Engineer: Our target is large ribosomal subunit protein uL13 from the Parcubacteria group. The site spans helices and neighboring strands and loops.

Target sequence: MNRTPRTRTSASSEAEWHVLNADGRILGRLANEAAQLLLGKHRTDARPHTVCPVYVVVTHTDRVAVTGSKETEKTYYRHTGYPGGLKQRTLAEQRRRDSRRIVLDAVAGMLPKNNLRQLRLGHLKLYRGSEHPHAAQVGTTA

Starting nanobody, numbered sequentially rather than by an antibody scheme: QVQLVESGGGLVQAGGSLRLSCAASGSDISLYNVGWYRQAPGKQRELVAAIDTDGNIGYADSVKGRFTLSRDNAKNTVYLQMNSLKPEDTAVYYCNVEDYGNYWGQGTQVTVSS

Analyst: Every structure and binding outcome here is a prediction, with no affinity measurements behind it. Each candidate is compared with the parent, the best design so far.

Engineer: In the binder's CDR1, D28 forms a salt bridge with target R100, while L31 rests against that arginine and makes a backbone hydrogen bond to target R101. What do D28I and L31K do?

Analyst: They are predicted to diminish binding, and no reliable pose emerges. Removing an acid and adding a positive charge near arginines could both hurt.

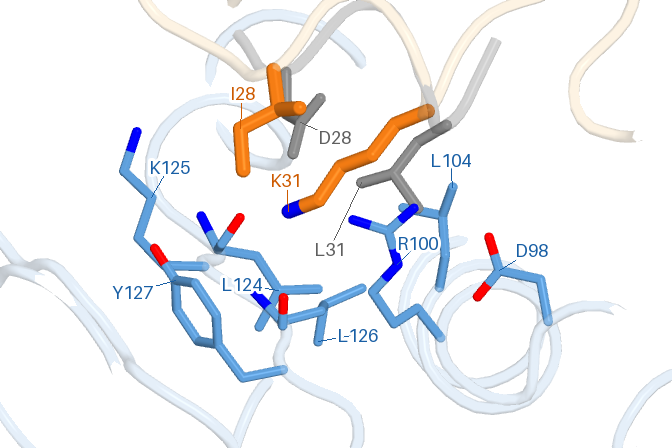
D28I and L31K are overlaid on the parent's pose near target R100 and L104, with old side chains gray, new ones orange and target residues blue. In every panel, a dashed line is a polar contact in that particular model; the text follows the consensus of the predictions, so the two can differ.

Engineer: What about Y100F with G101K in CDR3? Y100 touches target L104, A108, R117 and L121 and hydrogen-bonds to D105; binder G101 grazes target Q118.

Analyst: Predicted binding diminishes, leaving the pose uncertain. The missing hydroxyl or the added lysine could be responsible.

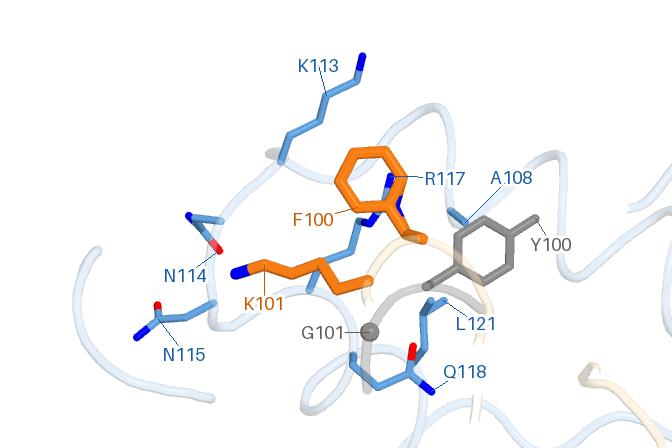
Y100F and G101K appear with target A108, R117, Q118 and L121.

Engineer: Binder S27 and A50 have no stable target contacts. How do S27N and A50L fare?

Analyst: The pair is predicted to boost binding and becomes the parent. N27 hydrogen-bonds to the backbone of target Q118, L50 meets target T80, and binder D99 gains a backbone hydrogen bond to Q118. Both longer side chains may bridge gaps, though their contributions aren't separated.

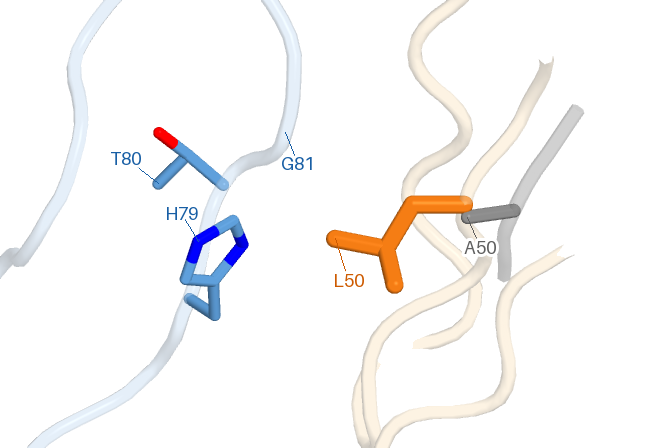
A50L is shown beside target H79, T80 and G81.

Engineer: Suppose N27S reverses that asparagine mutation beside target Q118, while L31R replaces the leucine now against target R100 and L104?

Analyst: Expected binding diminishes sharply, with no dependable pose. Serine may fall short of the target backbone, and arginine probably meets charge repulsion.

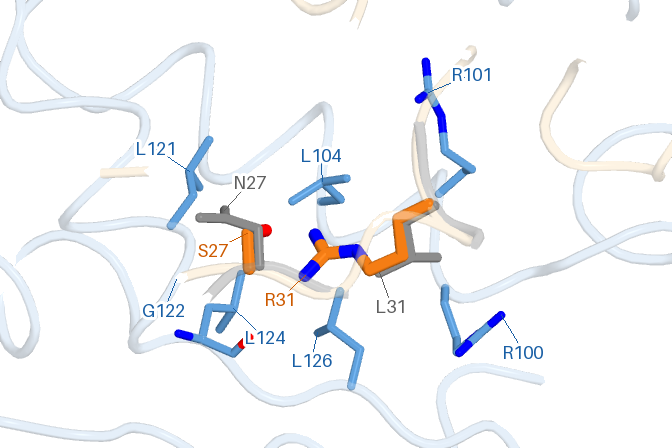
N27S and L31R are overlaid on the parent's pose near target R100, L104 and G122.

Engineer: And L50V with Y100K, changing the leucine on target T80 and the tyrosine between target L104 and R117?

Analyst: This candidate is predicted to diminish binding greatly, and its placement is unresolved. Valine has less reach, while lysine trades a ring for a positive charge near arginine; either might contribute.

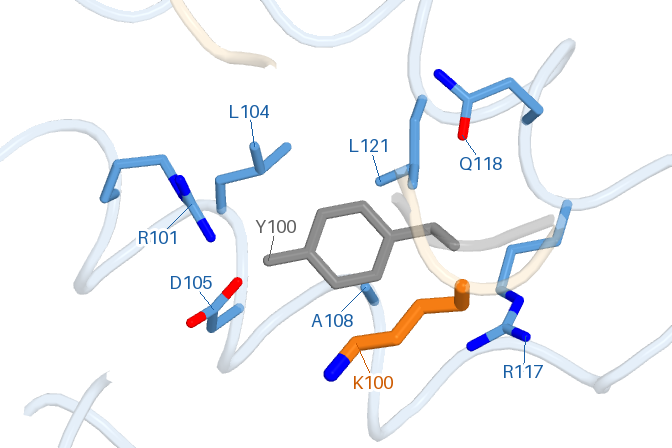
Y100K is drawn among target L104, D105 and R117.

Engineer: What does L31K do alone, where leucine lies against target R100 and L104?

Analyst: It is enough to diminish predicted binding severely. No convincing pose remains, but this spot likely prefers a nonpolar side chain to another positive charge.

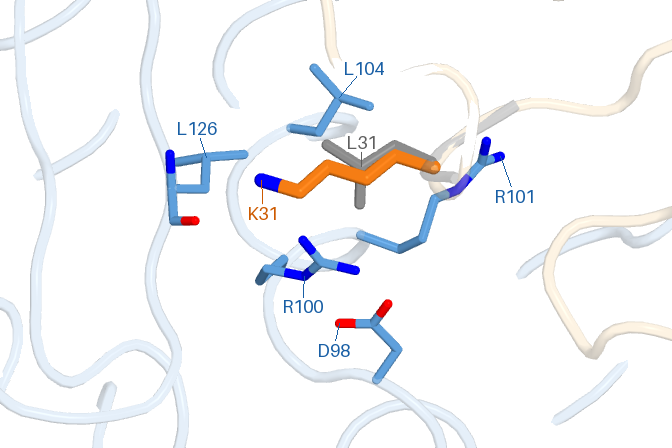
L31K is overlaid on the parent's pose beside target R100, R101 and L104.

Engineer: V97 in CDR3 only brushes target Q118. What happens with V97F?

Analyst: The mutation is predicted to boost binding and is carried forward. F97 lies against Q118, and binder N102 meets target N114. That packing apparently outweighs losing binder D99's bond to Q118 and Y100's packing with target L104 and D105.

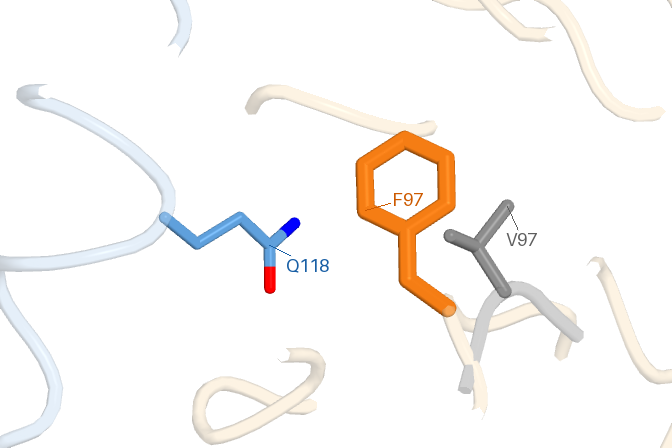
V97F is shown with target Q118.

Engineer: Take G58W with F97L. G58 in CDR2 has no lasting contact, and F97 leans on target Q118.

Analyst: Together they boost predicted binding, giving a new parent. W58 packs against target Y82, which binder L47 leaves. L97 still touches Q118 and adds a backbone hydrogen bond. Binder Y100 recovers its packing, while N102 loses target N114. Aromatic contact plausibly helps, but neither mutation is isolated.

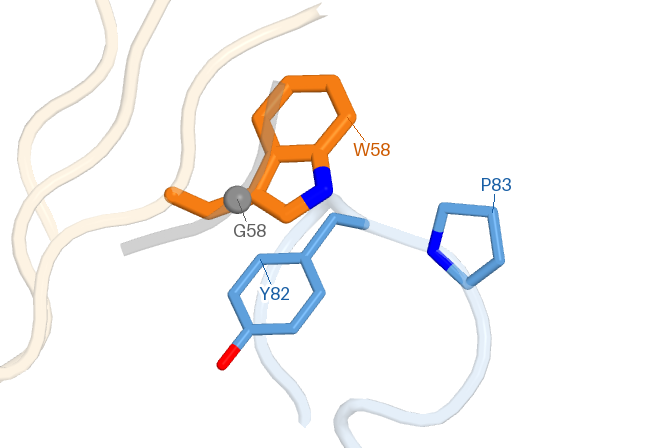
G58W appears beside target Y82 and P83.

Engineer: How about V34N with G101R? V34 has no regular target partner, whereas G101 now makes a backbone hydrogen bond to target Q118.

Analyst: Modelled binding diminishes greatly. Neither new residue holds a target contact. Binder Q3, in the framework, loses Q118, and binder D52 switches its salt bridge from target R78 to K87. The arginine may unsettle CDR3.

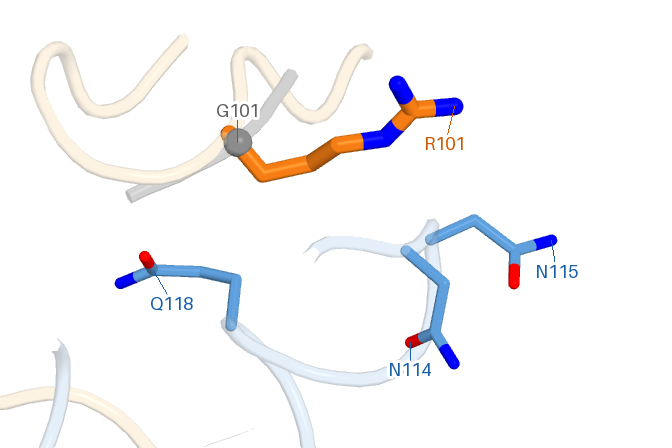
G101R is drawn with target N114, N115 and Q118.

Engineer: Binder Y32 touches target L104, and binder D54 forms salt bridges with target R78, R89 and R97. What of Y32W with D54N?

Analyst: They are predicted to diminish binding steeply, without a trustworthy pose. Neutral asparagine cannot balance that arginine cluster, which may explain it, though tryptophan could also crowd L104.

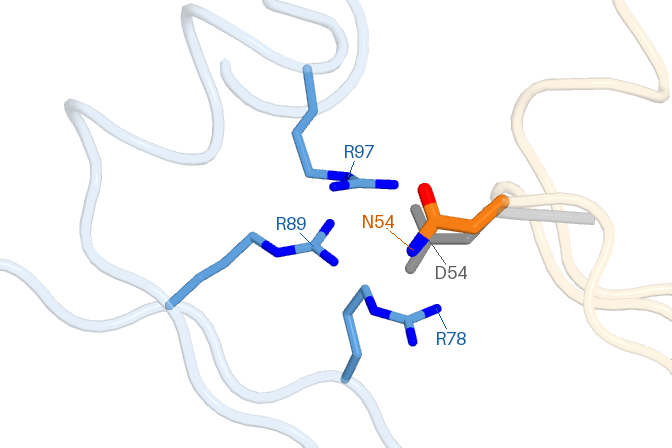
D54N is overlaid on the parent's pose among target R78, R89 and R97.

Engineer: And G101R by itself, replacing the glycine bonded to target Q118?

Analyst: Even alone, it strongly diminishes predicted binding. R101 of the binder only skims Q118, and binder Q3 and N27 lose their hydrogen bonds there, although N96 gains one. Glycine's small size or flexibility probably lets the loop sit close.

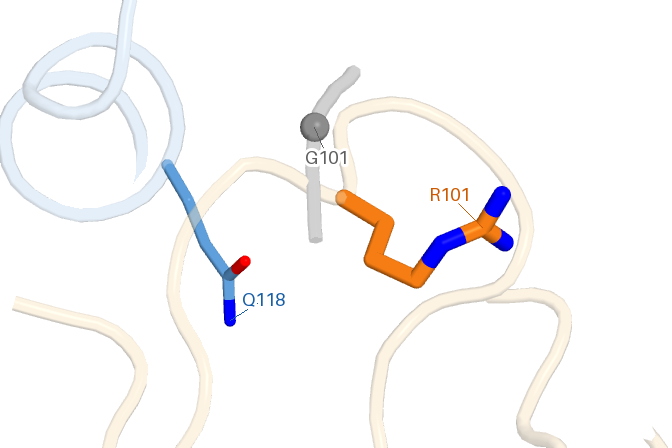
G101R is shown beside target Q118.

Engineer: Binder N27 bonds to the backbone of target Q118 and touches G122. What follows from N27T?

Analyst: Computed binding diminishes sharply. T27 makes no stable contact, and binder Q3 loses target Q118 and L119, despite new packing elsewhere. The shorter, branched threonine seemingly cannot match the amide's reach.

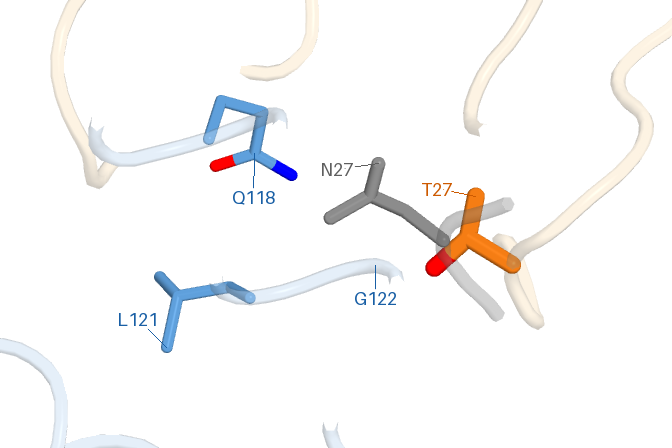
N27T appears with target Q118, L121 and G122.

Engineer: Consider Y100A. The tyrosine hydrogen-bonds to target R101 and D105 and nestles among L104, A108, R117 and L121.

Analyst: Alanine is predicted to diminish binding. It touches target Q118 instead, binder Q3 loses its contacts, and binder L50 and E98 meet target G81. A methyl group presumably leaves the ring's space unfilled.

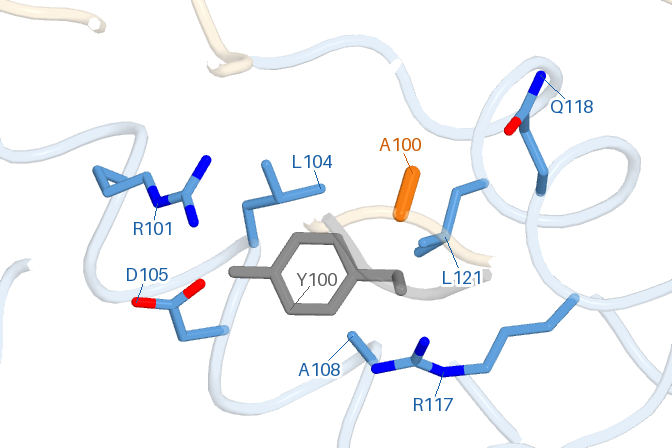
Y100A is drawn among target R101, L104, D105 and R117.

Engineer: What if G101Y puts a ring at the glycine bonded to target Q118?

Analyst: That diminishes expected binding. Y101 rests on Q118 without the backbone bond, and binder D52 and D54 lose their salt bridges to target R78. Since neutral tyrosine also falls behind, bulk probably matters beyond charge.

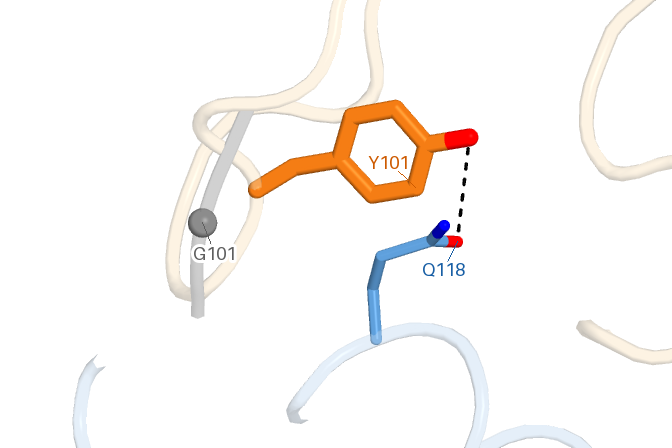
G101Y is shown next to target Q118.

Engineer: How does D28G with L31R fare? D28 pairs with target R100, and L31 contacts target R100 and L104.

Analyst: Predicted binding diminishes greatly, and no pose is dependable. Attraction to R100 likely gives way to repulsion.

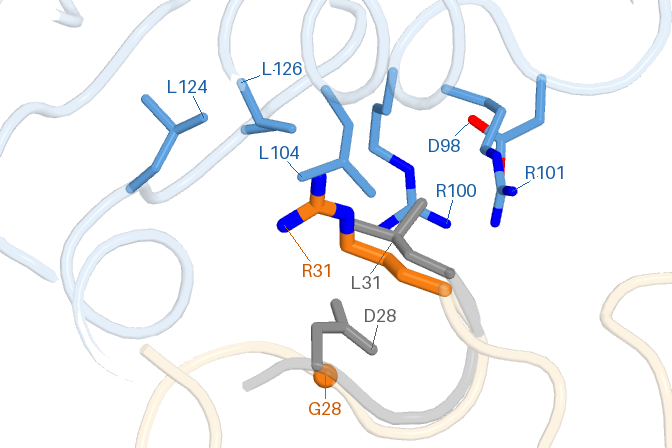
D28G and L31R are overlaid on the parent's pose near target R100, R101 and L104.

Engineer: And D28S with N56H, changing that same partner of target R100 and a CDR2 residue without steady contacts?

Analyst: The combination is predicted to diminish binding severely. S28 merely grazes R100, H56 hardly reaches target K87, and binder Q3 loses its contacts. The missing salt bridge is a plausible cause, though histidine may contribute.

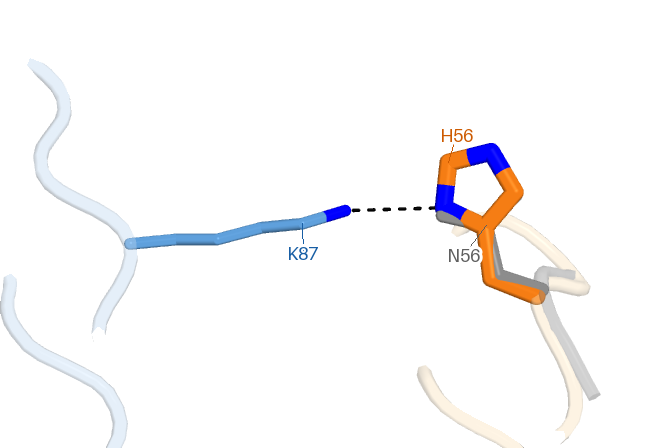
N56H appears beside target K87.

Engineer: What about D28Y with L31S, again replacing the acid at target R100 and the leucine against target R100 and L104?

Analyst: They greatly diminish modelled binding, with no settled pose to interpret. No positive residue is added, so losing the salt bridge and nonpolar packing may suffice, although tyrosine might also clash.

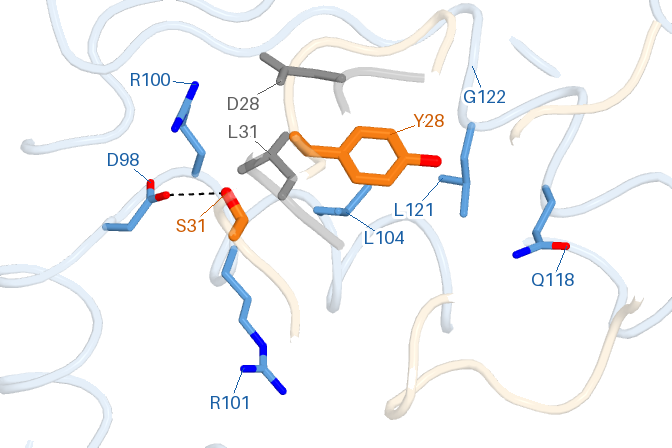
D28Y and L31S are drawn with target R100, R101 and L104.

Engineer: Which design comes out best overall?

Analyst: The one carrying S27N, A50L, G58W and V97L, which together are predicted to boost binding greatly over the start, with a confidently modelled interface.

Its sequence: QVQLVESGGGLVQAGGSLRLSCAASGNDISLYNVGWYRQAPGKQRELVALIDTDGNIWYADSVKGRFTLSRDNAKNTVYLQMNSLKPEDTAVYYCNLEDYGNYWGQGTQVTVSS

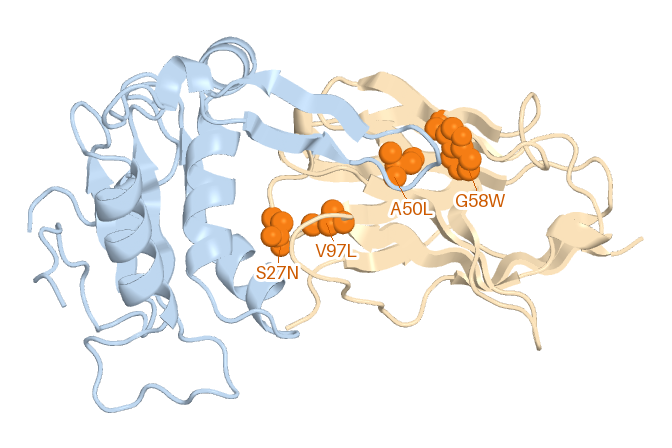
The whole final complex shows the target in pale blue and the binder in pale orange, with side chains changed from the start as orange spheres.

Engineer: So what does this target want from a binder?

Analyst: The predictions favor acids facing its arginines: binder D28 at target R100, D52 at target R78, D54 among target R78, R89 and R97, and D99 at target R101. Around target L104, they favor the binder's nonpolar L31 and aromatic Y100, with Y32 alongside.

Target Q118 is a hydrogen-bonding hub, served by the amides of binder Q3 and N27 and the backbones of L97, D99 and G101. Binder L50 and W58 add hydrophobic contact with target T80 and Y82, though each arrives with another mutation.

On the binder, the predictions argue against positive charge at 31, 100 or 101, bulk at 101, and shortening 27 or 100. They also disfavor removing the acids at 28 and 54, although that evidence comes only from paired mutations.